# Shaping a nanobody against a BppU N-terminal domain

Our target is a BppU N-terminal domain-containing protein from Streptosporangiaceae: MAGIYRLKIDQGSTVKRALRWLRNGVPVDLTGAKARMEIRTSAGGTLLHRLDTINGGLVLGGTDGTIQILIPAAASTAWGTLQGVYDLEVIFPDETVTRLIQGTVAISAEVTTGE

Our starting binder is a 124-residue nanobody: QVKLEESGGGLVQAGGSLRLSCAASERLSDNSRMAWFRQAPGAEREFVAVIFWIFGETYYADSVKGRFTISRDNAKVTVYLQMNNLKREDTAVYFCAVEMLIILSNDFDFHDYWGQGTQVTVSS

This is the structural model for those sequences.
Amino acid sequence: MAGIYRLKIDQGSTVKRALRWLRNGVPVDLTGAKARMEIRTSAGGTLLHRLDTINGGLVLGGTDGTIQILIPAAASTAWGTLQGVYDLEVIFPDETVTRLIQGTVAISAEVTTGE
Amino acid sequence: QVKLEESGGGLVQAGGSLRLSCAASERLSDNSRMAWFRQAPGAEREFVAVIFWIFGETYYADSVKGRFTISRDNAKVTVYLQMNNLKREDTAVYFCAVEMLIILSNDFDFHDYWGQGTQVTVSS
């Protein structure tokens, strides 16, 4: 079961968001874990962007229970103004996969273009 | 910190009914949801039912659809699981869980809270 959150992205801006996972008030230990997040046009649809712990789009904070979400400005510029869906999964060292959050993505068009 | 207290478990004959309750110690955020999970001996914990807090949307595992009903009382911050037509395979410890998303400026915290569980035993 995953938390539902509508993610809003301003096109052409660098996105830096931090998520902290707490279980019964205690940060979840993410040491040794991996994470992945895909943004798609629909469930099973076209992949718009992938973030993970390998490509640096997701950075885990170990015992702090944090996950930093980093989307470079160039990525959202390439998408255009889109609506999409996403989920974020954490993969623990024992191969347990937890879908932590999911929802829709709304991309706001950039008013000022720097050509 | 949210504390969850389950109650209403017990021994019941197959075909019978039970009603579980789970009370949360604090108000929940609008985007919270409360759920029931169960764990039979030697099995992994499995999803049973969920209710989204603000609008009351519900979802059920296929194994319980038509027999179980999840509902809530917003004022008491309490979720209920009405279990009808109970079968032997429904025997398990039933756990209440809450998921909350707390939004902080540009960041957010995701909390999950779990109760201690209440035993449901269905006899033939």

The site centres on the target's strand from Lys16 to Arg23 and the loop after it, together with its N-terminal residues Met1 to Tyr5 and nearby Leu100 and Ile101. The binder's CDR3 loop pairs with that strand, backbone to backbone, while CDR1 and CDR2 meet the N-terminus. Numbering is sequential along each chain rather than by an antibody scheme.

Every structure and binding outcome here is computed, and none is measured. Each step alters the best binder so far, which we call the reference, and is compared with it.

## 1. Glu99Leu + Phe110Leu

We modify the binder through Glu99Leu + Phe110Leu, and its predicted affinity rises. In CDR3, Leu99 gives up a hydrogen bond to the backbone of target Gly3 but lies against Met1, Ala2 and Gly3. Leu110 loses the ring's contacts with target Gly3 and Trp21, keeping Leu100 and the strand pairing. Removing a charge from nonpolar surroundings may help, though we cannot separate the substitutions. Both enter the reference.

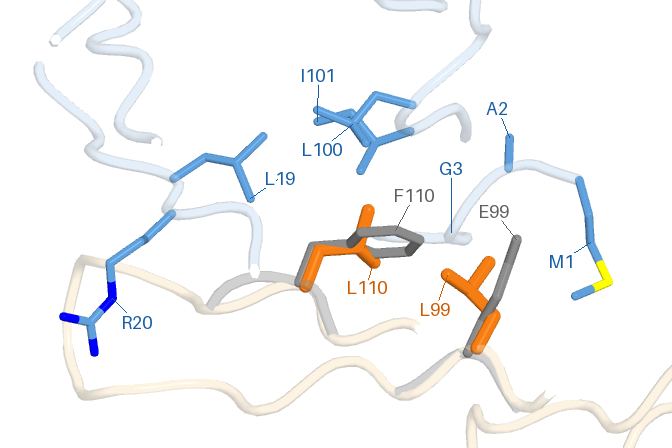
Glu99Leu + Phe110Leu near target Met1, Gly3 and Leu100, with old side chains gray, new ones orange and target residues blue. The close-ups each come from a single predicted structure, whose polar contacts are dashed; the text goes by what most predictions agree on, which may be fewer bonds.

## 2. Asn106Asp

Here is the binder carrying Asn106Asp, which roughly matches the reference in predicted binding. In CDR3, Asn106 rests against target Arg17, whereas aspartate only grazes Arg17 and Ala18. The new charge finds no salt bridge, and we keep asparagine.

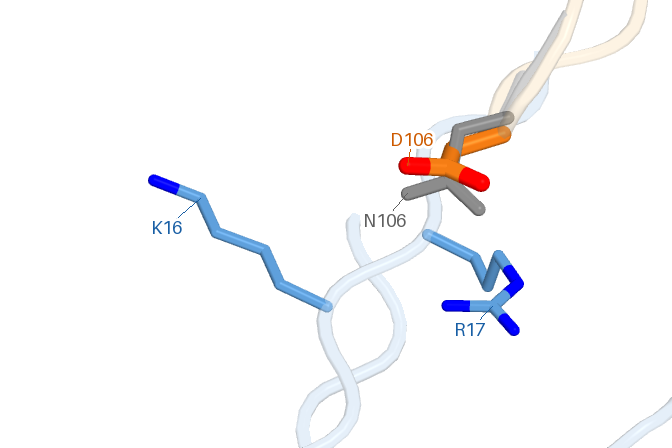
Asn106Asp beside target Lys16 and Arg17.

## 3. Asp112Tyr

Put simply, Asp112Tyr makes the modelled binder stick far less tightly. Late in CDR3, Asp112 hydrogen-bonds to target Trp21 and forms a salt bridge with Arg23. Tyrosine loses both, although it lies against target Trp21 and Leu100 and bonds to the backbone of Met1 and Leu100. Those new contacts apparently cannot replace a small, well-placed polar group. Aspartate stays.

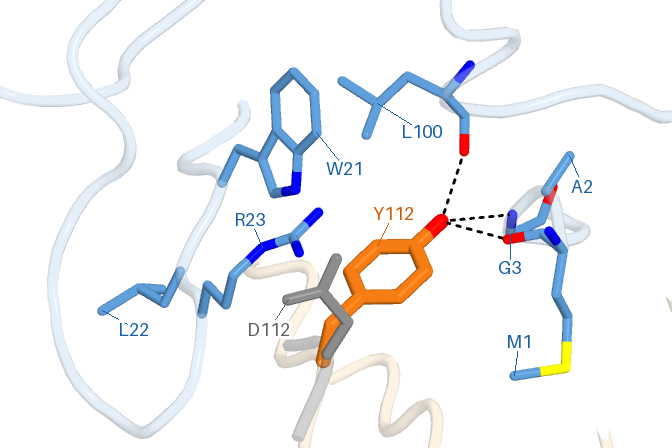
Asp112Tyr among target Met1, Trp21, Arg23 and Leu100.

## 4. Asp107Gly + Phe108Val

Under Asp107Gly + Phe108Val, predicted binding is better. Gly107 loses the aspartate's hydrogen bond to target Ala18. Val108 keeps target Tyr5 and the strand pairing but lets go of Leu19 and Ile101. Meanwhile, binder Asn106 gains a backbone hydrogen bond with target Ala18. Perhaps flexible glycine and strand-favoring valine let the pairing extend. We carry both forward.

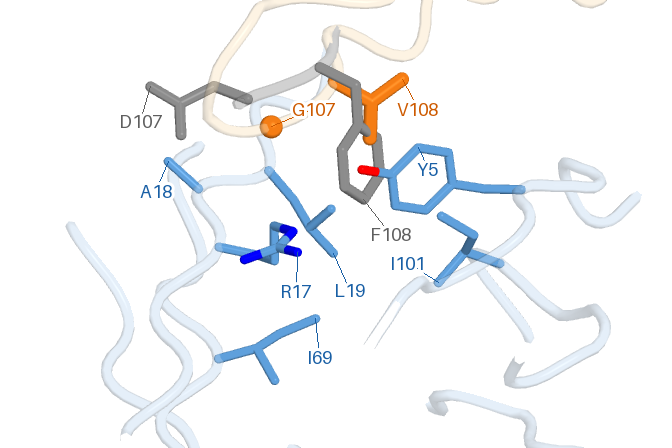
Asp107Gly + Phe108Val near target Tyr5, Ala18, Leu19 and Ile101.

## 5. Arg33Ser + Asp109Ile

The Arg33Ser + Asp109Ile variant is predicted to bind worse, so we drop it. In CDR1, Arg33 lies against target Met1 and hydrogen-bonds to the Ala2 backbone, while serine scarcely reaches Met1. In CDR3, Ile109 keeps target Leu22 but loses the salt bridge to Arg20. Either loss could outweigh the new contacts that binder His111 makes with target Arg23 and Gly25.

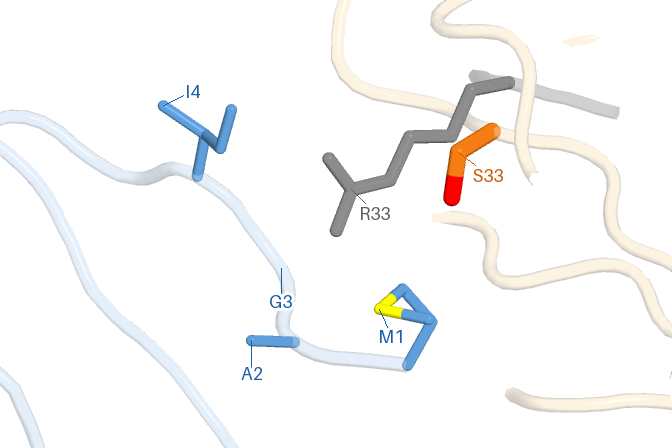
Arg33Ser beside target Met1 and Ala2.

## 6. Val50Ile + Tyr113Trp

Bearing Val50Ile + Tyr113Trp, the binder has about the same predicted strength. The longer Ile50 in CDR2 makes firmer contact with target Met1, but binder Arg33 loses its packing there, so the two may offset each other. Trp113, at the end of CDR3, meets target Asn24 as tyrosine does. The reference stands.

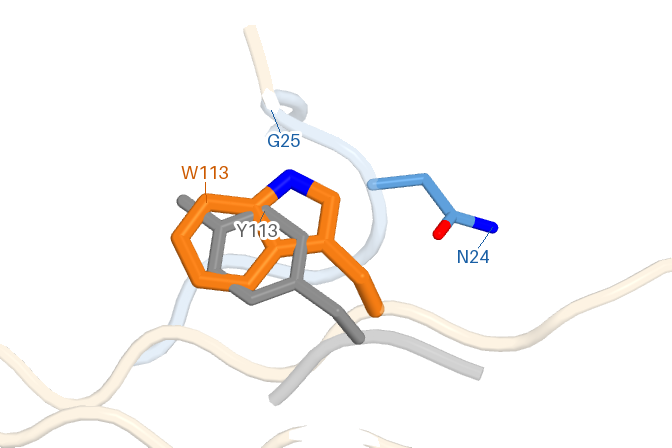
Tyr113Trp beside target Asn24 and Gly25.

## 7. Leu99Trp + Leu110Asp

We introduce Leu99Trp + Leu110Asp, and predicted affinity falls sharply. No reliable bound arrangement emerges, so we have no new contacts to read. In the reference, Leu99 touches target Met1 and Gly3, and Leu110 sits against target Leu19, Leu100 and Ile101. Burying a charge in that oily patch would be costly, and tryptophan may be too bulky. We keep neither.

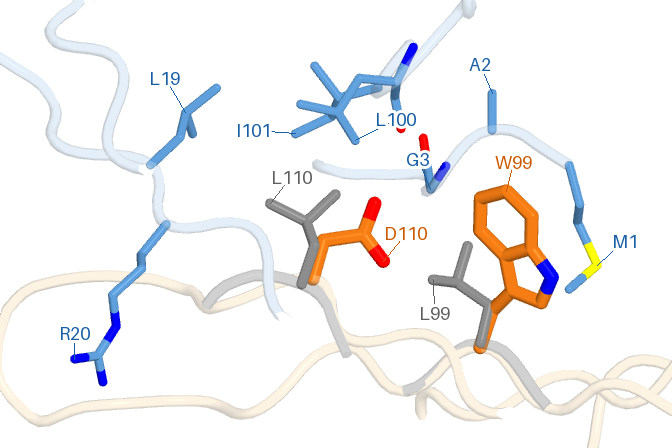
Leu99Trp + Leu110Asp laid onto the earlier design's pose, near target Met1, Leu19, Leu100 and Ile101.

## 8. Leu99Phe

Now the binder carries Leu99Phe, and it outperforms the reference in predicted binding. The ring gives up target Gly3 and stays on Met1, which binder Phe47 in the framework and Val50 now also contact. Together they appear to form a hydrophobic cradle for the methionine. This lone substitution earns the credit and joins the reference.

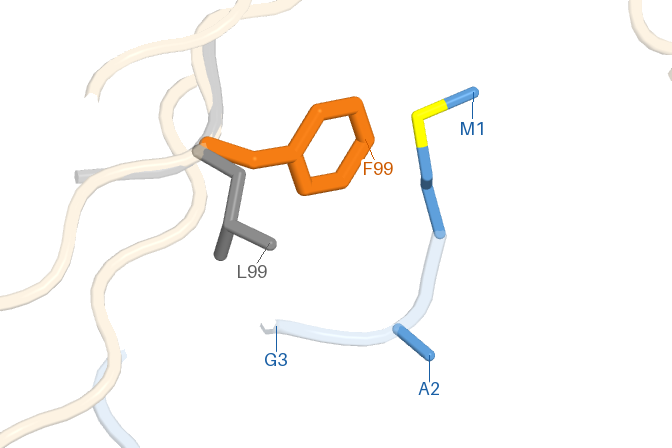
Leu99Phe beside target Met1, Ala2 and Gly3.

## 9. Leu101Tyr

Leu101Tyr makes the binder hold the target much less tightly in the model. Leu101, in CDR3, lies against target Gly3 and Ile4. Tyrosine contacts Ile4 and Tyr5 instead and adds a hydrogen bond to the Ile4 backbone. These contacts do not explain so large a loss, though the ring may fit poorly. Leucine stays.

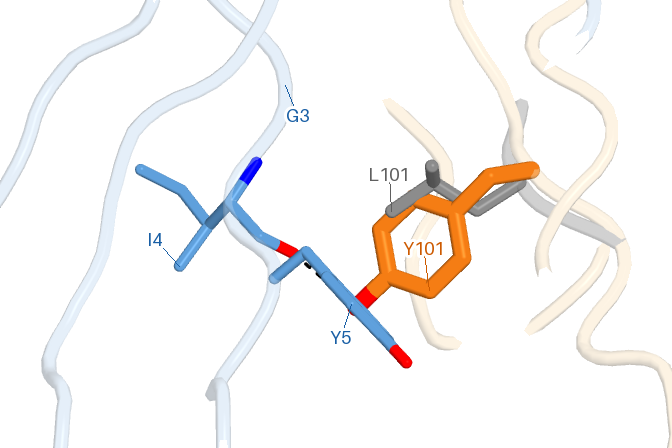
Leu101Tyr beside target Gly3, Ile4 and Tyr5.

## 10. Arg33Ala + Tyr113Phe

Under Arg33Ala + Tyr113Phe, computed binding is far worse. Ala33 makes no lasting contact, giving up target Met1 and the hydrogen bond to Ala2, while Phe113 still meets target Asn24. Suspicion falls on the shortened residue 33, although the pair cannot prove it. We discard both.

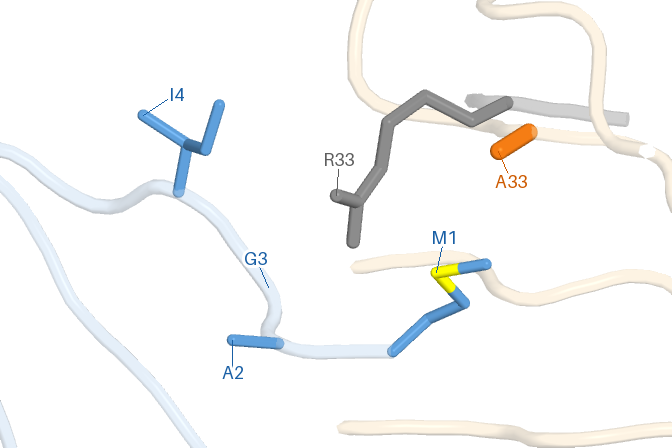
Arg33Ala beside target Met1 and Ala2.

## 11. Asn106Asp + His111Asn

The Asn106Asp + His111Asn variant is expected to bind worse, and we leave it behind. Residue 106 keeps its backbone bond to target Ala18, and residue 111, also in CDR3, still touches target Leu22. The contacts offer no explanation. Asn106Asp alone made little difference on an earlier reference, which tentatively points to the loss of histidine.

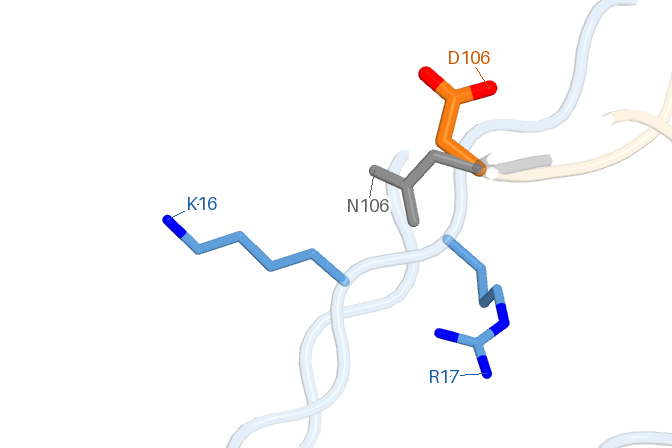
Asn106Asp near target Lys16 and Arg17.

## 12. Leu110Ile + Asp112Tyr

Bearing Leu110Ile + Asp112Tyr, the binder is predicted to bind much less strongly. Ile110 keeps target Leu100 and Ile101 but loses Leu19. Tyr112 retains only its backbone pairing, forfeiting the interactions with target Trp21 and Arg23. Tyrosine was very costly alone, so it is the likelier cause. The reference is unchanged.

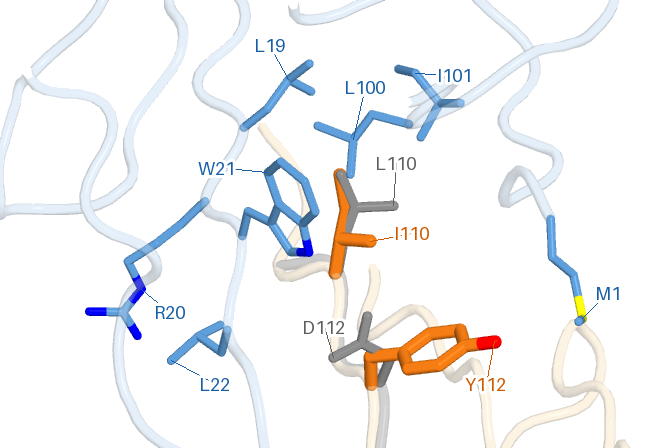
Leu110Ile + Asp112Tyr near target Leu19, Trp21, Leu100 and Ile101.

## 13. Ile103Val + Asp112Asn

We modify the binder through Ile103Val + Asp112Asn, and predicted affinity holds about steady. Val103, in CDR3, still contacts target Tyr5. Asn112 loses the salt bridge to target Arg23 yet keeps the hydrogen bond to Trp21. Set beside the tyrosine results, this suggests that small size and that hydrogen bond matter more than charge. With no gain, we keep the reference.

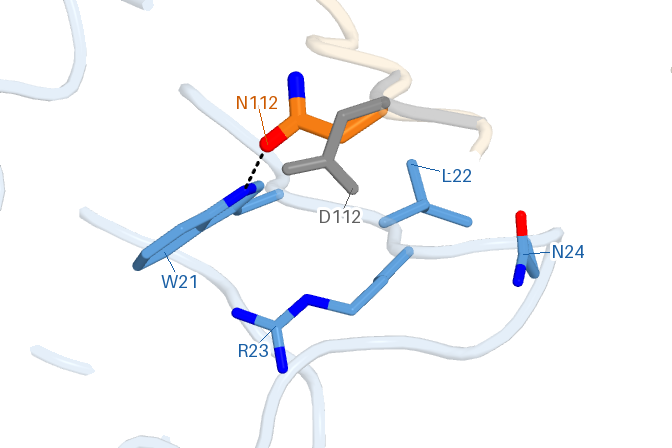
Asp112Asn among target Trp21, Leu22, Arg23 and Asn24.

## 14. Phe99Ser + Asp109Thr

This binder carries Phe99Ser + Asp109Thr and falls far short of the reference in predicted binding. Ser99 still touches target Met1, but offers much less nonpolar surface. Thr109 contacts target Arg20 and Leu22 without the salt bridge, and binder Leu110 loses target Ile101. Both substitutions plausibly contribute, and neither is kept.

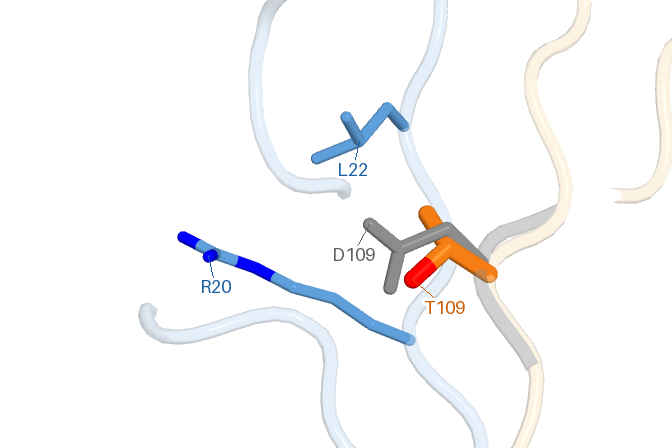
Asp109Thr beside target Arg20 and Leu22.

## 15. Arg33Ser + Leu101Ser

Put simply, Arg33Ser + Leu101Ser makes the modelled binder stick far less tightly. Ser33 only brushes target Ile4, and Ser101 trades target Gly3 and Ile4 for Tyr5. The whole binder shifts: its Val50 and Phe99 leave target Met1, and its Asn106 loses the bond to target Ala18. The two longer side chains probably help hold the binder in place, and we keep them.

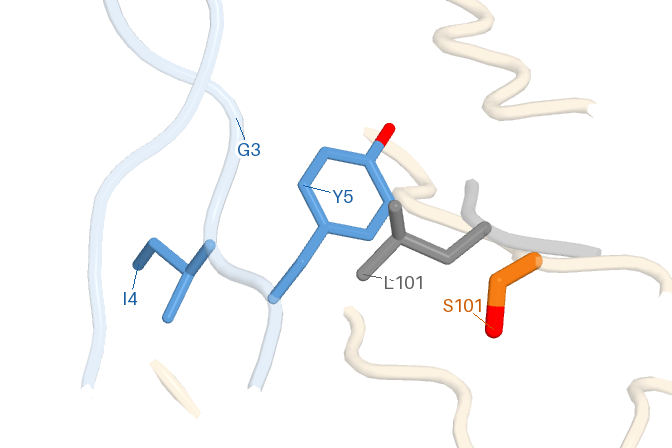
Leu101Ser beside target Gly3, Ile4 and Tyr5.

## 16. Phe99Gly + His111Asn

Under Phe99Gly + His111Asn, predicted binding is much worse. Gly99 has no side chain to offer target Met1. Asn111 keeps target Leu22 and adds a hydrogen bond to the Gly25 backbone, while binder Asp112 loses its salt bridge to target Arg23. Removing the ring is a likely cause, though His111Asn has appeared in a weaker variant before. Neither goes forward.

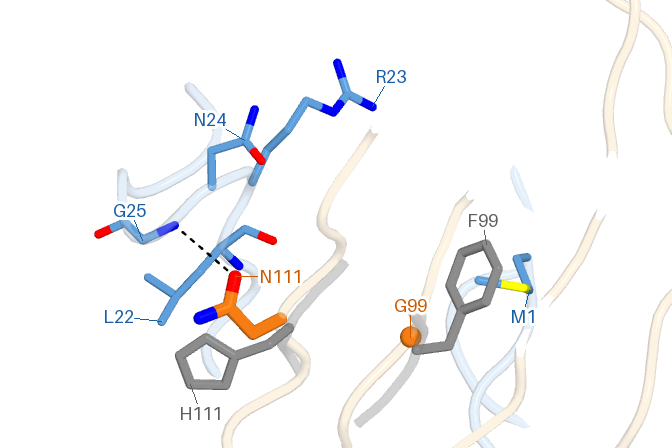
Phe99Gly + His111Asn near target Met1, Leu22, Arg23 and Gly25.

## 17. Arg33Lys + Leu110Ile

The Arg33Lys + Leu110Ile variant is predicted to bind better, and we keep it. Lysine, long and positive like arginine, preserves the contact with target Met1 and the hydrogen bond to Ala2. Ile110 retains target Leu19, Leu100 and Ile101 and adds Trp21. A fuller fit in that patch may explain the gain, but neither substitution is tested alone.

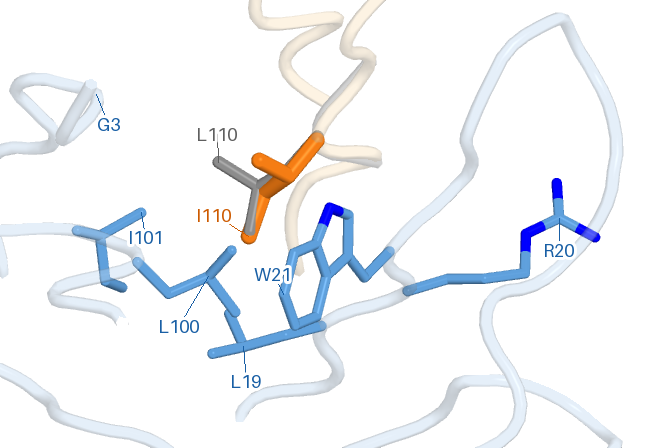
Leu110Ile among target Leu19, Trp21, Leu100 and Ile101.

## What this target wants

The best design overall carries Arg33Lys + Glu99Phe + Asp107Gly + Phe108Val + Phe110Ile. It is predicted to bind far better than the start, with a confidently modelled interface.

Its sequence is: QVKLEESGGGLVQAGGSLRLSCAASERLSDNSKMAWFRQAPGAEREFVAVIFWIFGETYYADSVKGRFTISRDNAKVTVYLQMNNLKREDTAVYFCAVFMLIILSNGVDIHDYWGQGTQVTVSS

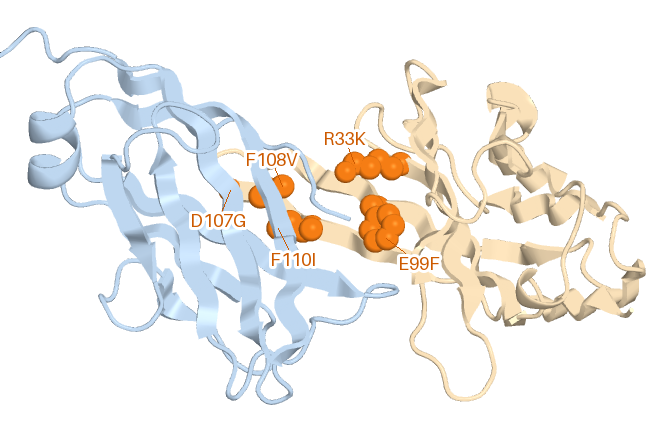
The final complex, with the target pale blue, the binder pale orange and side chains that differ from the start as orange spheres.

The predictions favor a CDR3 that pairs with the target's backbone from Ala18 to Asn24, through binder residues 106, 108, 110 and 112. Along that strand, they favor glycine at 107 together with valine at 108, and an aliphatic residue at 110 facing target Leu19, Trp21, Leu100 and Ile101. Binder position 112 suits a small polar side chain that bonds to target Trp21. Aspartate at 109, opposite target Arg20, and histidine at 111, against target Leu22, look worth keeping, though that evidence comes only from paired substitutions.

At the target's N-terminus, the predictions favor binder Phe99 around Met1, supported by Phe47 and Val50. They also favor leucine at 101 against target Gly3 and Ile4, and a long, positive side chain at 33 that reaches the target's Ala2 backbone.

They argue most clearly against tyrosine at binder positions 101 and 112, despite the new hydrogen bonds it can make. With less certainty, they warn against short side chains at 33, 99 and 101, and against combining tryptophan at 99 with a charge at 110.